Fitting an antibody Fv to ribonuclease VapC

This site on ribonuclease VapC, from an unclassified Candidatus Omnitrophota bacterium, poses a problem of mixed chemistry. Aromatic rings and prolines lie among acidic side chains, lysines and exposed backbone. A binder must cover the nonpolar patches while giving partners to the polar groups it shields from water.

Target sequence: MTFLDTNVILRYFVWDDPVKGERARRLFARIHAGRERVMTSVLVVAEVVWVAESQYGYPKVKLIELLQRFLNTPNLEIDRKDLLLAAVNLFELQPIDFIDAYHAVLMQTLGIQQIYSYDTDFDHVAGLRRIEP

Starting design: VH: EVQLQESGPSLVKPSQTLSLTCSVTGDSVIRYQSSWIRKFPGNKLEYMGYILPDGDTYYHPSLKSRISITRDTSKNQHYLQLSSVTTEDTATYYCANGILEYWGEGTLVTVSA VL: DIVLTQSPATLSVTPGDSVSLSCRASQSVSSRLHWYQQKSHESPRLLIKYASYLNSGIPSRFSGSGSGTDFTLSINSVETEDFGMYFCQQSNSEHYTFGGGTKLEIK

The two are predicted to dock like this:
């Protein structure tokens, strides 16, 4: 079991360094073939999304594509991958950031209906009530 | 320091193809989103489109049938091709890299018979 | 297309005044709204990214706020170098759009 860090994921999906990209492609080929088992964290996924958007200019439709390809990689373990997949759906359907979508899904799973936030995006999520401090 | 410079014709005839080059120095063009923006008379800005590091392109819907954005990483350049131009394509054309953090100086292109 | 409506079209002020410029989106853009300044004979300059994050090298008298459909650029104590055009731009959809601009001019 090996931990998969943000920069390896970015080289593979963004391809901004062809040499490192090719090495990452070969790793992902081994993962797909079942020759490697890897894990990563929700924080790494969040960082990948933010960097792809903020540094590389990925639009929402491209971020969704990246997330779907990455999260559906076989032999990849992420704690609560089910929440990440549900967050991709909410991210696609509503005008909300991916991180906020993840938290909305987490709150629904935990039965939490209220959030302290200045972010009006949560006003668009059914079943959530935004309050300000 | 990243620097951008547009080059190409300043006068193009209707129905021709406008071809512009953006030359980038100070970093590799592959490390950034590479964009073309134009400013019409009257100070209206239009985001024409962009190319991502992985080569995927995104274009303004009104231009989609006429626009091509490409790059050459060995020359550290990216390019705009706009076909079938009309006088309504007269504008100052800017190239930009990153999330519009780095801009070229702009080049005025006039479409006239 | 996401339409961005900027108001006012022109804002006349005296140096030292504090001002607010409005950008309203036709549908929610979350926090994916950015602000640019363009002075005469210059290229646009990025001021604020993602509604409220000041770009590197931009004076702290500039600030941004808002989310969803209503956004504000604030300039605290306008300086003579601040006069020019201000544009908002959204990056929520894959085809980005600009607002029509606000001209900040000396009274």
């Amino acid at each position: 079991m090996t931990f998969l860090d943000t920069n390896v994921i970015l080289r593979y999906f963004v391809w901004d360094d062809p040499v490192k990209g090719e090495r990452a492609r070969r790793l992902f080929a081994r993962i797909h073939a079942g020759r490697e088992r890897v894990m990563t964290s929700v924080l790494v996924v969040a960082e990948v999304v933010w960097v792809a958007e903020s540094q590389y200019g990925y639009p929402k439709v491209k971020l969704i594509e990246l997330l779907q390809r990455f999260l559906n990689t076989p032999n990849l373990e992420i704690d609560r991958k089910d929440l990440l997949l549900a967050a991709v759906n909410l991210f696609e359907l509503q005008p909300i950031d991916f991180i906020d979508a993840y938290h909305a899904v987490l709150m629904q799973t935990l039965g939490i209906q209220q959030i302290y936030s200045y972010d009006t995006d949560f006003d668009h999520v059914a079943g959530l009530r935004r309050i300000e401090p | 320091e990243v620097q951008l410079q547009e080059s190409g014709p300043s006068l193009v005839k209707p129905s021709q193809t406008l071809s512009l080059t953006c030359s980038v120095t100070g970093d590799s063009v592959i490390r950034y989103q590479s964009s073309w923006i134009r400013k019409f008379p009257g100070n209206k800005l239009e985001y024409m489109g962009y190319i991502l590091p992985d080569g995927d392109t995104y274009y303004h819907p009104s231009l989609k049938s006429r626009i091509s954005i490409t790059r050459d990483t060995s020359k550290n350049q990216h390019y705009l091709q706009l076909s079938s131009v009309t006088t309504e394509d007269t504008a100052t054309y800017y190239c930009a890299n990153g999330i519009l953090e780095y801009w070229g100086e702009g080049t005025l292109v006039t479409v006239s018979a | 297309d996401i339409v961005l409506t900027q108001s006012p079209a022109t804002l006349s002020v005296t140096p030292g005044d504090s001002v607010s410029l409005s950008c309203r989106a036709s549908q929610s853009v979350s926090s994916r709204l950015h602000w640019y300044q363009q002075k005469s004979h210059e290229s646009p300059r990025l001021l604020i990214k993602y509604a409220s994050y000041l770009n590197s090298g931009i004076p702290s008298r500039f600030s941004g706020s808002g989310s969803g459909t209503d956004f504000t650029l604030s300039i605290n104590s306008v300086e003579t170098e601040d006069f020019g055009m201000y544009f908002c731009q959204q990056s929520n959809s894959e085809h980005y759009t600009f607002g029509g601009g606000t001209k900040l001019e000396i009274k």

All structures here are predictions, and the verdicts on binding are computed from them, not measured. VH and VL are the binder's heavy and light variable domains, each numbered sequentially rather than by an antibody scheme. Every variant is built on and compared with the template, the best design so far.

Q: What does VL p.Asn92Gln do in CDR-L3?

A: It is predicted to improve binding, and this variant becomes the template. Asn only grazes target Lys60, whereas Gln also reaches target Pro95. The extra methylene may let the same amide cover more surface, though such light contacts explain little.

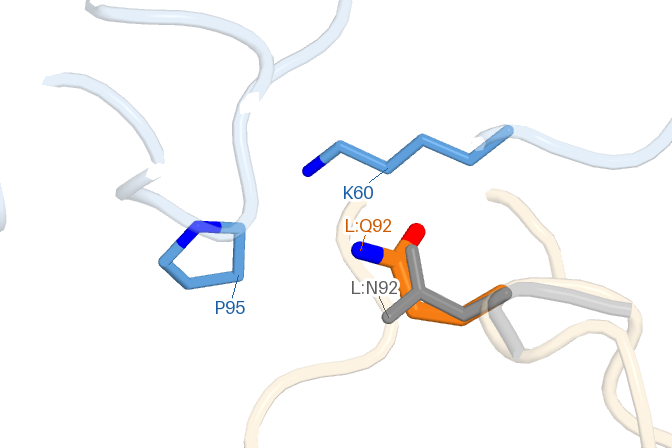
VL p.Asn92Gln beside target Lys60 and Pro95, with the old side chain gray, the new one orange and target residues blue. The close-ups each come from a single predicted structure, whose polar contacts are dashed; only those that persist from model to model count as bonds in the text.

Q: What happens when VH p.Tyr58Phe removes a hydroxyl from CDR-H2?

A: Predicted binding is essentially unchanged, so the template stays. Tyr rests against target Pro59, and Phe extends to Val61 and Lys62 as well. Meanwhile VL Tyr96 loses its hydrogen bond to the backbone of target Gly57. The hydroxyl appears dispensable on this largely nonpolar patch.

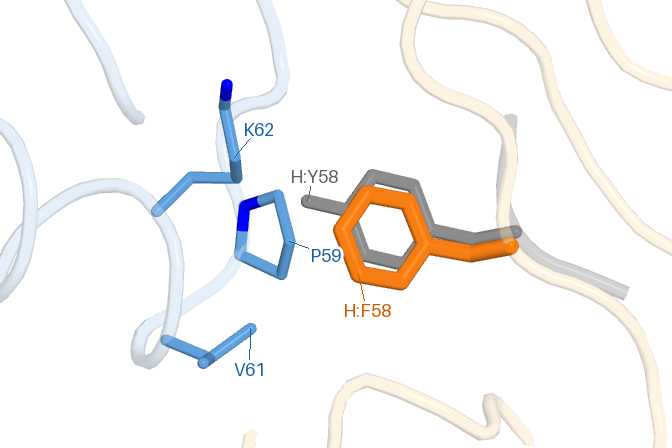
VH p.Tyr58Phe with target Pro59, Val61 and Lys62.

Q: How does VH p.Leu52Thr fare in the same loop?

A: It ranks about level and is not kept. Leu lies across target Gly57, Tyr58 and Lys62, while the shorter Thr meets just Pro59. CDR-H1 contacts shift too: VH Tyr32 gains a hydrogen bond to target Gln55, and VH Gln33 loses one to the Gly57 backbone. These changes may offset each other.

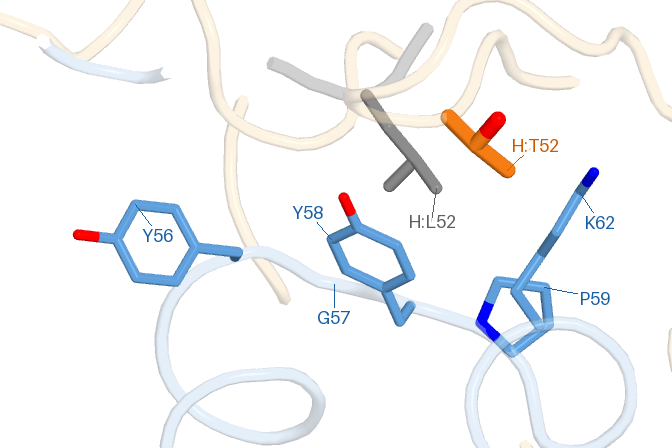
VH p.Leu52Thr with target Tyr56, Gly57, Tyr58, Pro59 and Lys62.

Q: What follows from VL p.Tyr50Lys in CDR-L2?

A: There is no clear predicted gain or loss, and the template stands. Tyr contacts target Trp50 and Glu53 and hydrogen-bonds to the latter. Lys merely brushes target Trp50 and Asp97. Its positive charge may compensate in these acidic surroundings, although no salt bridge appears.

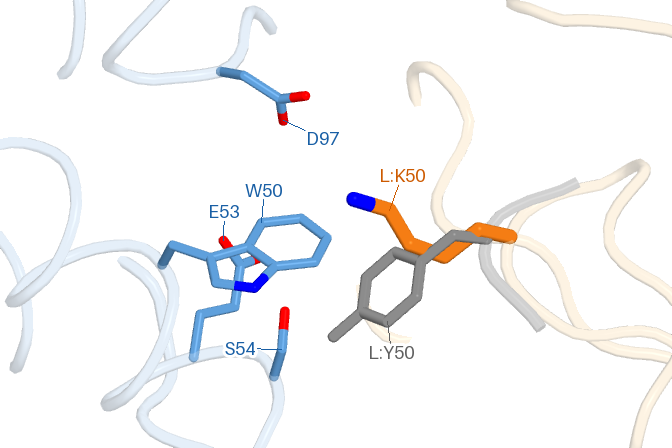
VL p.Tyr50Lys with target Trp50, Glu53, Ser54 and Asp97.

Q: And VH p.Tyr50His, in CDR-H2?

A: This variant ranks far worse and is dropped. Tyr sits against target Pro59, but the smaller, more polar His finds no lasting contact. VH Gln33 and VL Tyr96 both lose their hydrogen bonds to the target Gly57 backbone. Aromatic rings pair well with proline, and this one may also steady its neighbours.

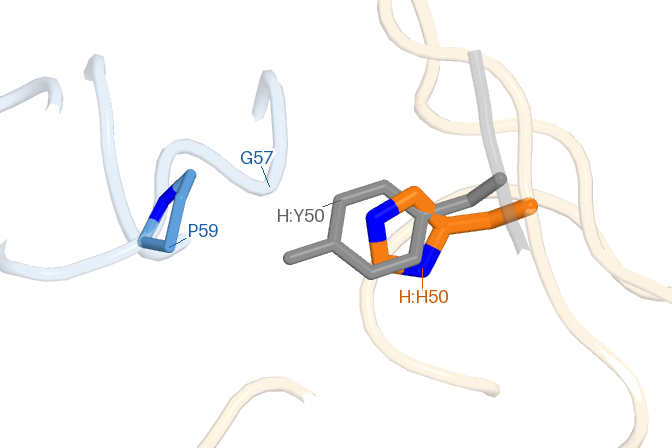
VH p.Tyr50His with target Gly57 and Pro59.

Q: What about VH p.Tyr58Phe / VL p.Tyr50Asn together?

A: The pair is predicted to impair binding, so neither edit is kept. Phe again spans target Pro59, Val61 and Lys62. Asn gives up the tyrosine's contacts with target Trp50 and Glu53 and makes no consistent ones of its own. Since the Phe edit alone is neutral, suspicion falls on Asn, which has neither the reach of Tyr nor the charge of Lys.

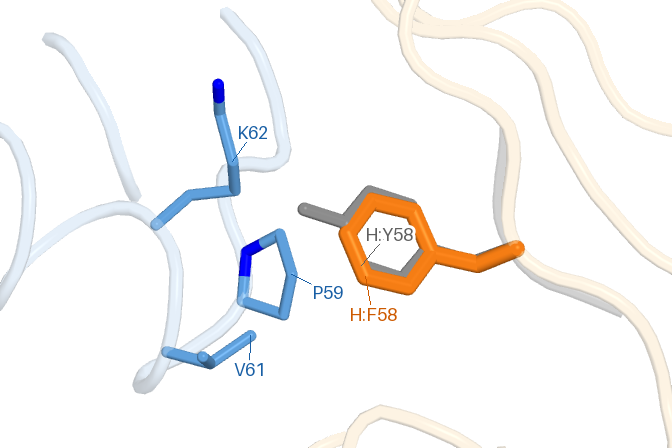
The VH p.Tyr58Phe edit of this pair, with target Pro59, Val61 and Lys62.

Q: How does VH p.Leu52Gly / p.Tyr58Phe compare?

A: It brings a large predicted loss and is set aside. The complex cannot be modelled reliably, so the new contacts are unknown. Gly removes the side chain that covers target Gly57, Tyr58 and Lys62, and may loosen the loop. With Phe tolerated alone, Gly is the likelier cause, though it is not tested separately.

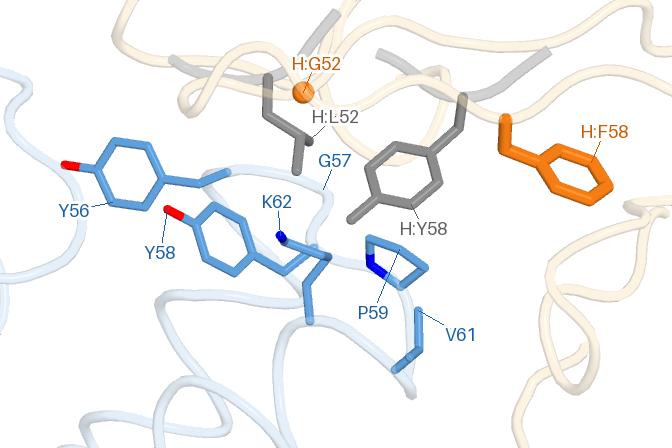
VH p.Leu52Gly / p.Tyr58Phe with target Tyr56 through Pro59, Val61 and Lys62.

Q: What comes of VH p.Gln33Met / VL p.Gln92Tyr, in CDR-H1 and CDR-L3?

A: Predicted binding is reduced, and the template is retained. Met still touches target Gly57, but lacks the amide with which Gln hydrogen-bonds to that backbone. Tyr turns glancing contacts with target Lys60 and Pro95 into fuller ones and hydrogen-bonds to Lys60. Elsewhere, VL Tyr50 leaves target Trp50. The lost backbone bond could be costly, but the two edits cannot be separated.

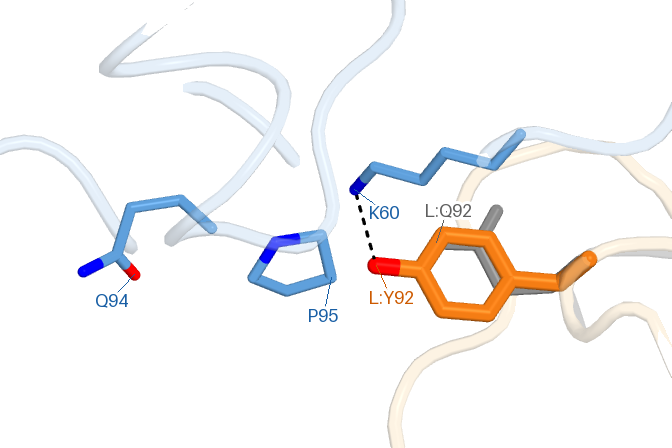
The VL p.Gln92Tyr edit of this pair, with target Lys60, Gln94 and Pro95.

Q: What is the effect of VL p.Tyr50Phe?

A: It ranks worse and is discarded. The ring still meets target Trp50 and Glu53, and now Ser54, but the hydrogen bond to Glu53 is gone. Taken with the Lys and Asn variants, this suggests that the acidic patch prefers a long side chain with a donor or positive charge at its tip.

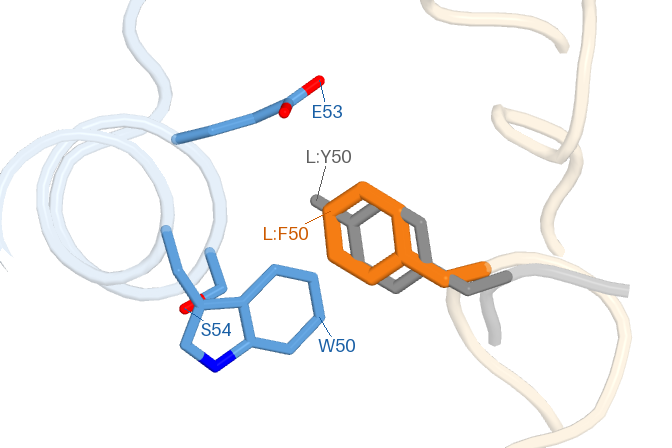
VL p.Tyr50Phe with target Trp50, Glu53 and Ser54.

Q: Where does VH p.Ile99Ala, in CDR-H3, leave the design?

A: Predicted binding is about the same, and Ile stays. Ile leans on target Ser54, which Ala only skims. A large hydrophobic group probably earns little against this small polar residue.

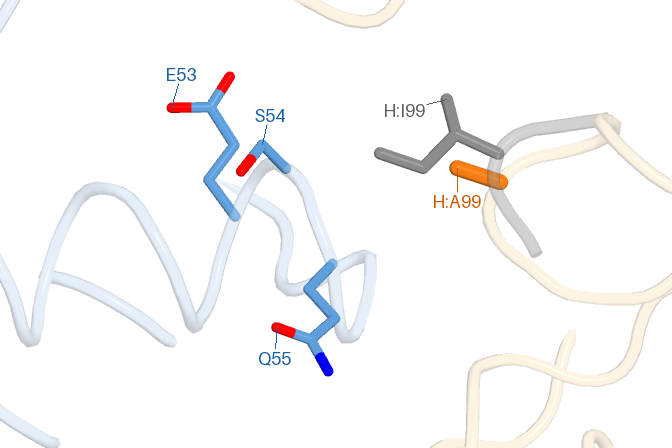
VH p.Ile99Ala with target Glu53, Ser54 and Gln55.

Q: How does VH p.Tyr32Trp / p.Pro53Gly, in CDR-H1 and CDR-H2, turn out?

A: The result is a predicted gain, and both edits enter the template. Tyr has no persistent contact, whereas the larger Trp reaches target Tyr56. Pro lies against target Val14 and Tyr56, while Gly only brushes Val14 and Trp15. Trp may be taking over Tyr56 as Gly makes room, but neither edit can be credited alone.

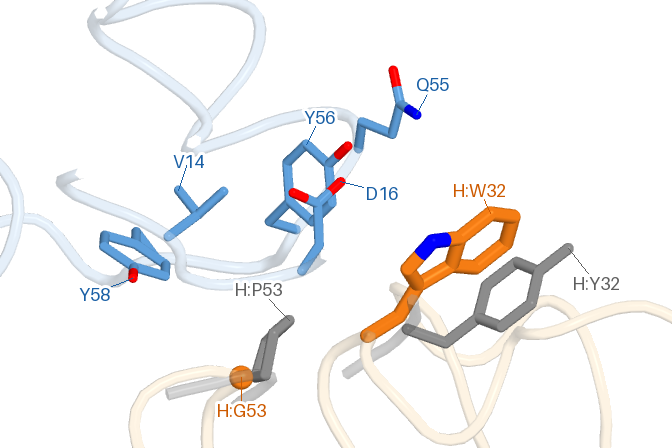
VH p.Tyr32Trp / p.Pro53Gly with target Val14, Asp16, Gln55, Tyr56 and Tyr58.

Q: What does VH p.Arg31Gly do in CDR-H1?

A: Predicted binding is improved, making this the template. Arg contacts target Asp16 and Pro18, while Gly lightly touches Val14, Trp15, Asp16, Tyr56 and Tyr58. Two hydrogen bonds appear nearby: one joins the backbones of VH Gln33 and target Tyr56, and the other links the VH Gly53 backbone to target Tyr58. Shedding the long side chain plausibly lets the loops settle closer.

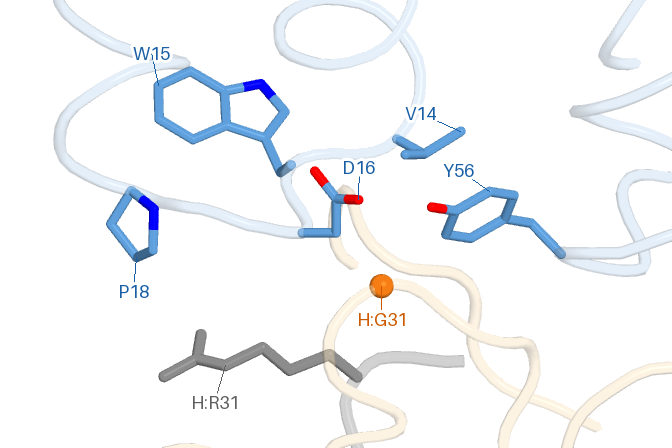
VH p.Arg31Gly with target Val14, Trp15, Asp16, Pro18 and Tyr56.

Q: What happens with VH p.Tyr58Glu?

A: It is predicted to impair binding and is not adopted. In this template Tyr covers target Pro59 and Val61, but Glu holds no regular contact, even with Lys62 nearby. VL Glu94 also loses touch with target Pro59. Given the earlier tolerance of Phe, the ring seems to be what matters.

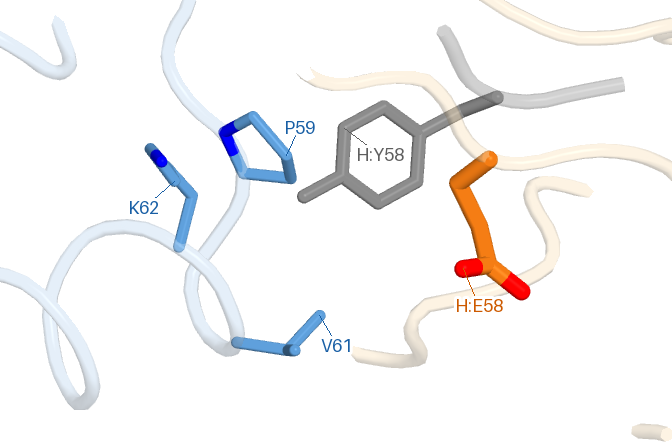
VH p.Tyr58Glu with target Pro59, Val61 and Lys62.

Q: How does VH p.Ile30Val / p.Asp54Tyr, in CDR-H1 and CDR-H2, rank?

A: It ranks worse, so the template is unchanged. Val keeps Ile's contact with target Asp16. Tyr reaches target Trp15, but Asp's salt bridge to target Lys62 and its backbone hydrogen bond to target Tyr58 disappear. VH Tyr58 also comes away from target Pro59 and Val61. Losing the charge pair is a plausible cause, though neither edit is tested alone.

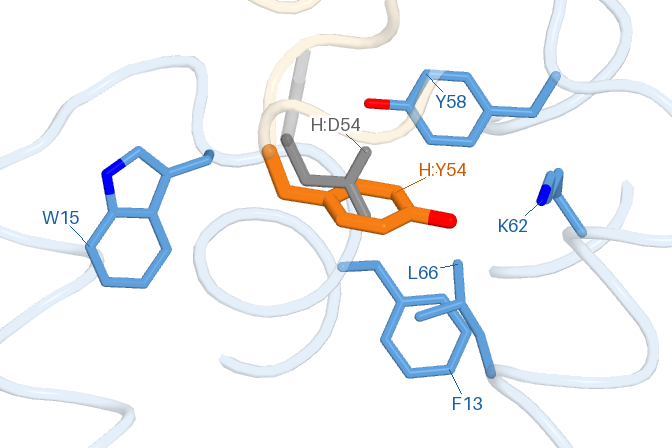
The VH p.Asp54Tyr edit of this pair, with target Phe13, Trp15, Tyr58, Lys62 and Leu66.

The best design overall carries VH p.Arg31Gly / p.Tyr32Trp / p.Pro53Gly / VL p.Asn92Gln. It ranks far better than the start, and its interface is predicted with confidence.

Final design: VH: EVQLQESGPSLVKPSQTLSLTCSVTGDSVIGWQSSWIRKFPGNKLEYMGYILGDGDTYYHPSLKSRISITRDTSKNQHYLQLSSVTTEDTATYYCANGILEYWGEGTLVTVSA VL: DIVLTQSPATLSVTPGDSVSLSCRASQSVSSRLHWYQQKSHESPRLLIKYASYLNSGIPSRFSGSGSGTDFTLSINSVETEDFGMYFCQQSQSEHYTFGGGTKLEIK

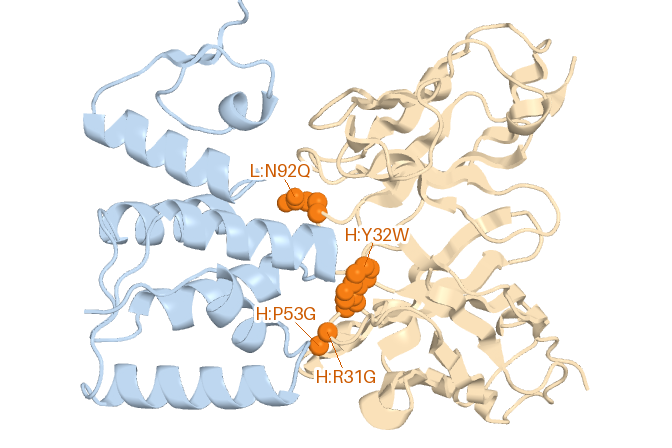
The whole final complex, with the target pale blue, the binder pale orange and side chains that differ from the start as orange spheres.

What does this target want? The predictions favor a close fit around its stretch from Gln55 to Lys62. Aromatic rings at VH 50 and 58 cover target Pro59, with Leu or Thr at VH 52 alongside. Gly at VH 31, and Trp at VH 32 paired with Gly at VH 53, suit the surface around target Tyr56. The favored design also keeps VH Gln33 for backbone hydrogen bonds, and VH Asp54 and Asp56 for salt bridges to target Lys62.

On the light chain, the predictions favor Gln at VL 92 near target Pro95, and Tyr or Lys at VL 50 by the acidic patch, where VL Arg32 pairs with target Glu53. Bulk at VH 99 seems optional. They disfavor His at VH 50, Glu at VH 58 and Phe at VL 50. On evidence from paired edits only, they also caution against Asn at VL 50, Gly at VH 52, and giving up the polar groups at VH 33 and 54.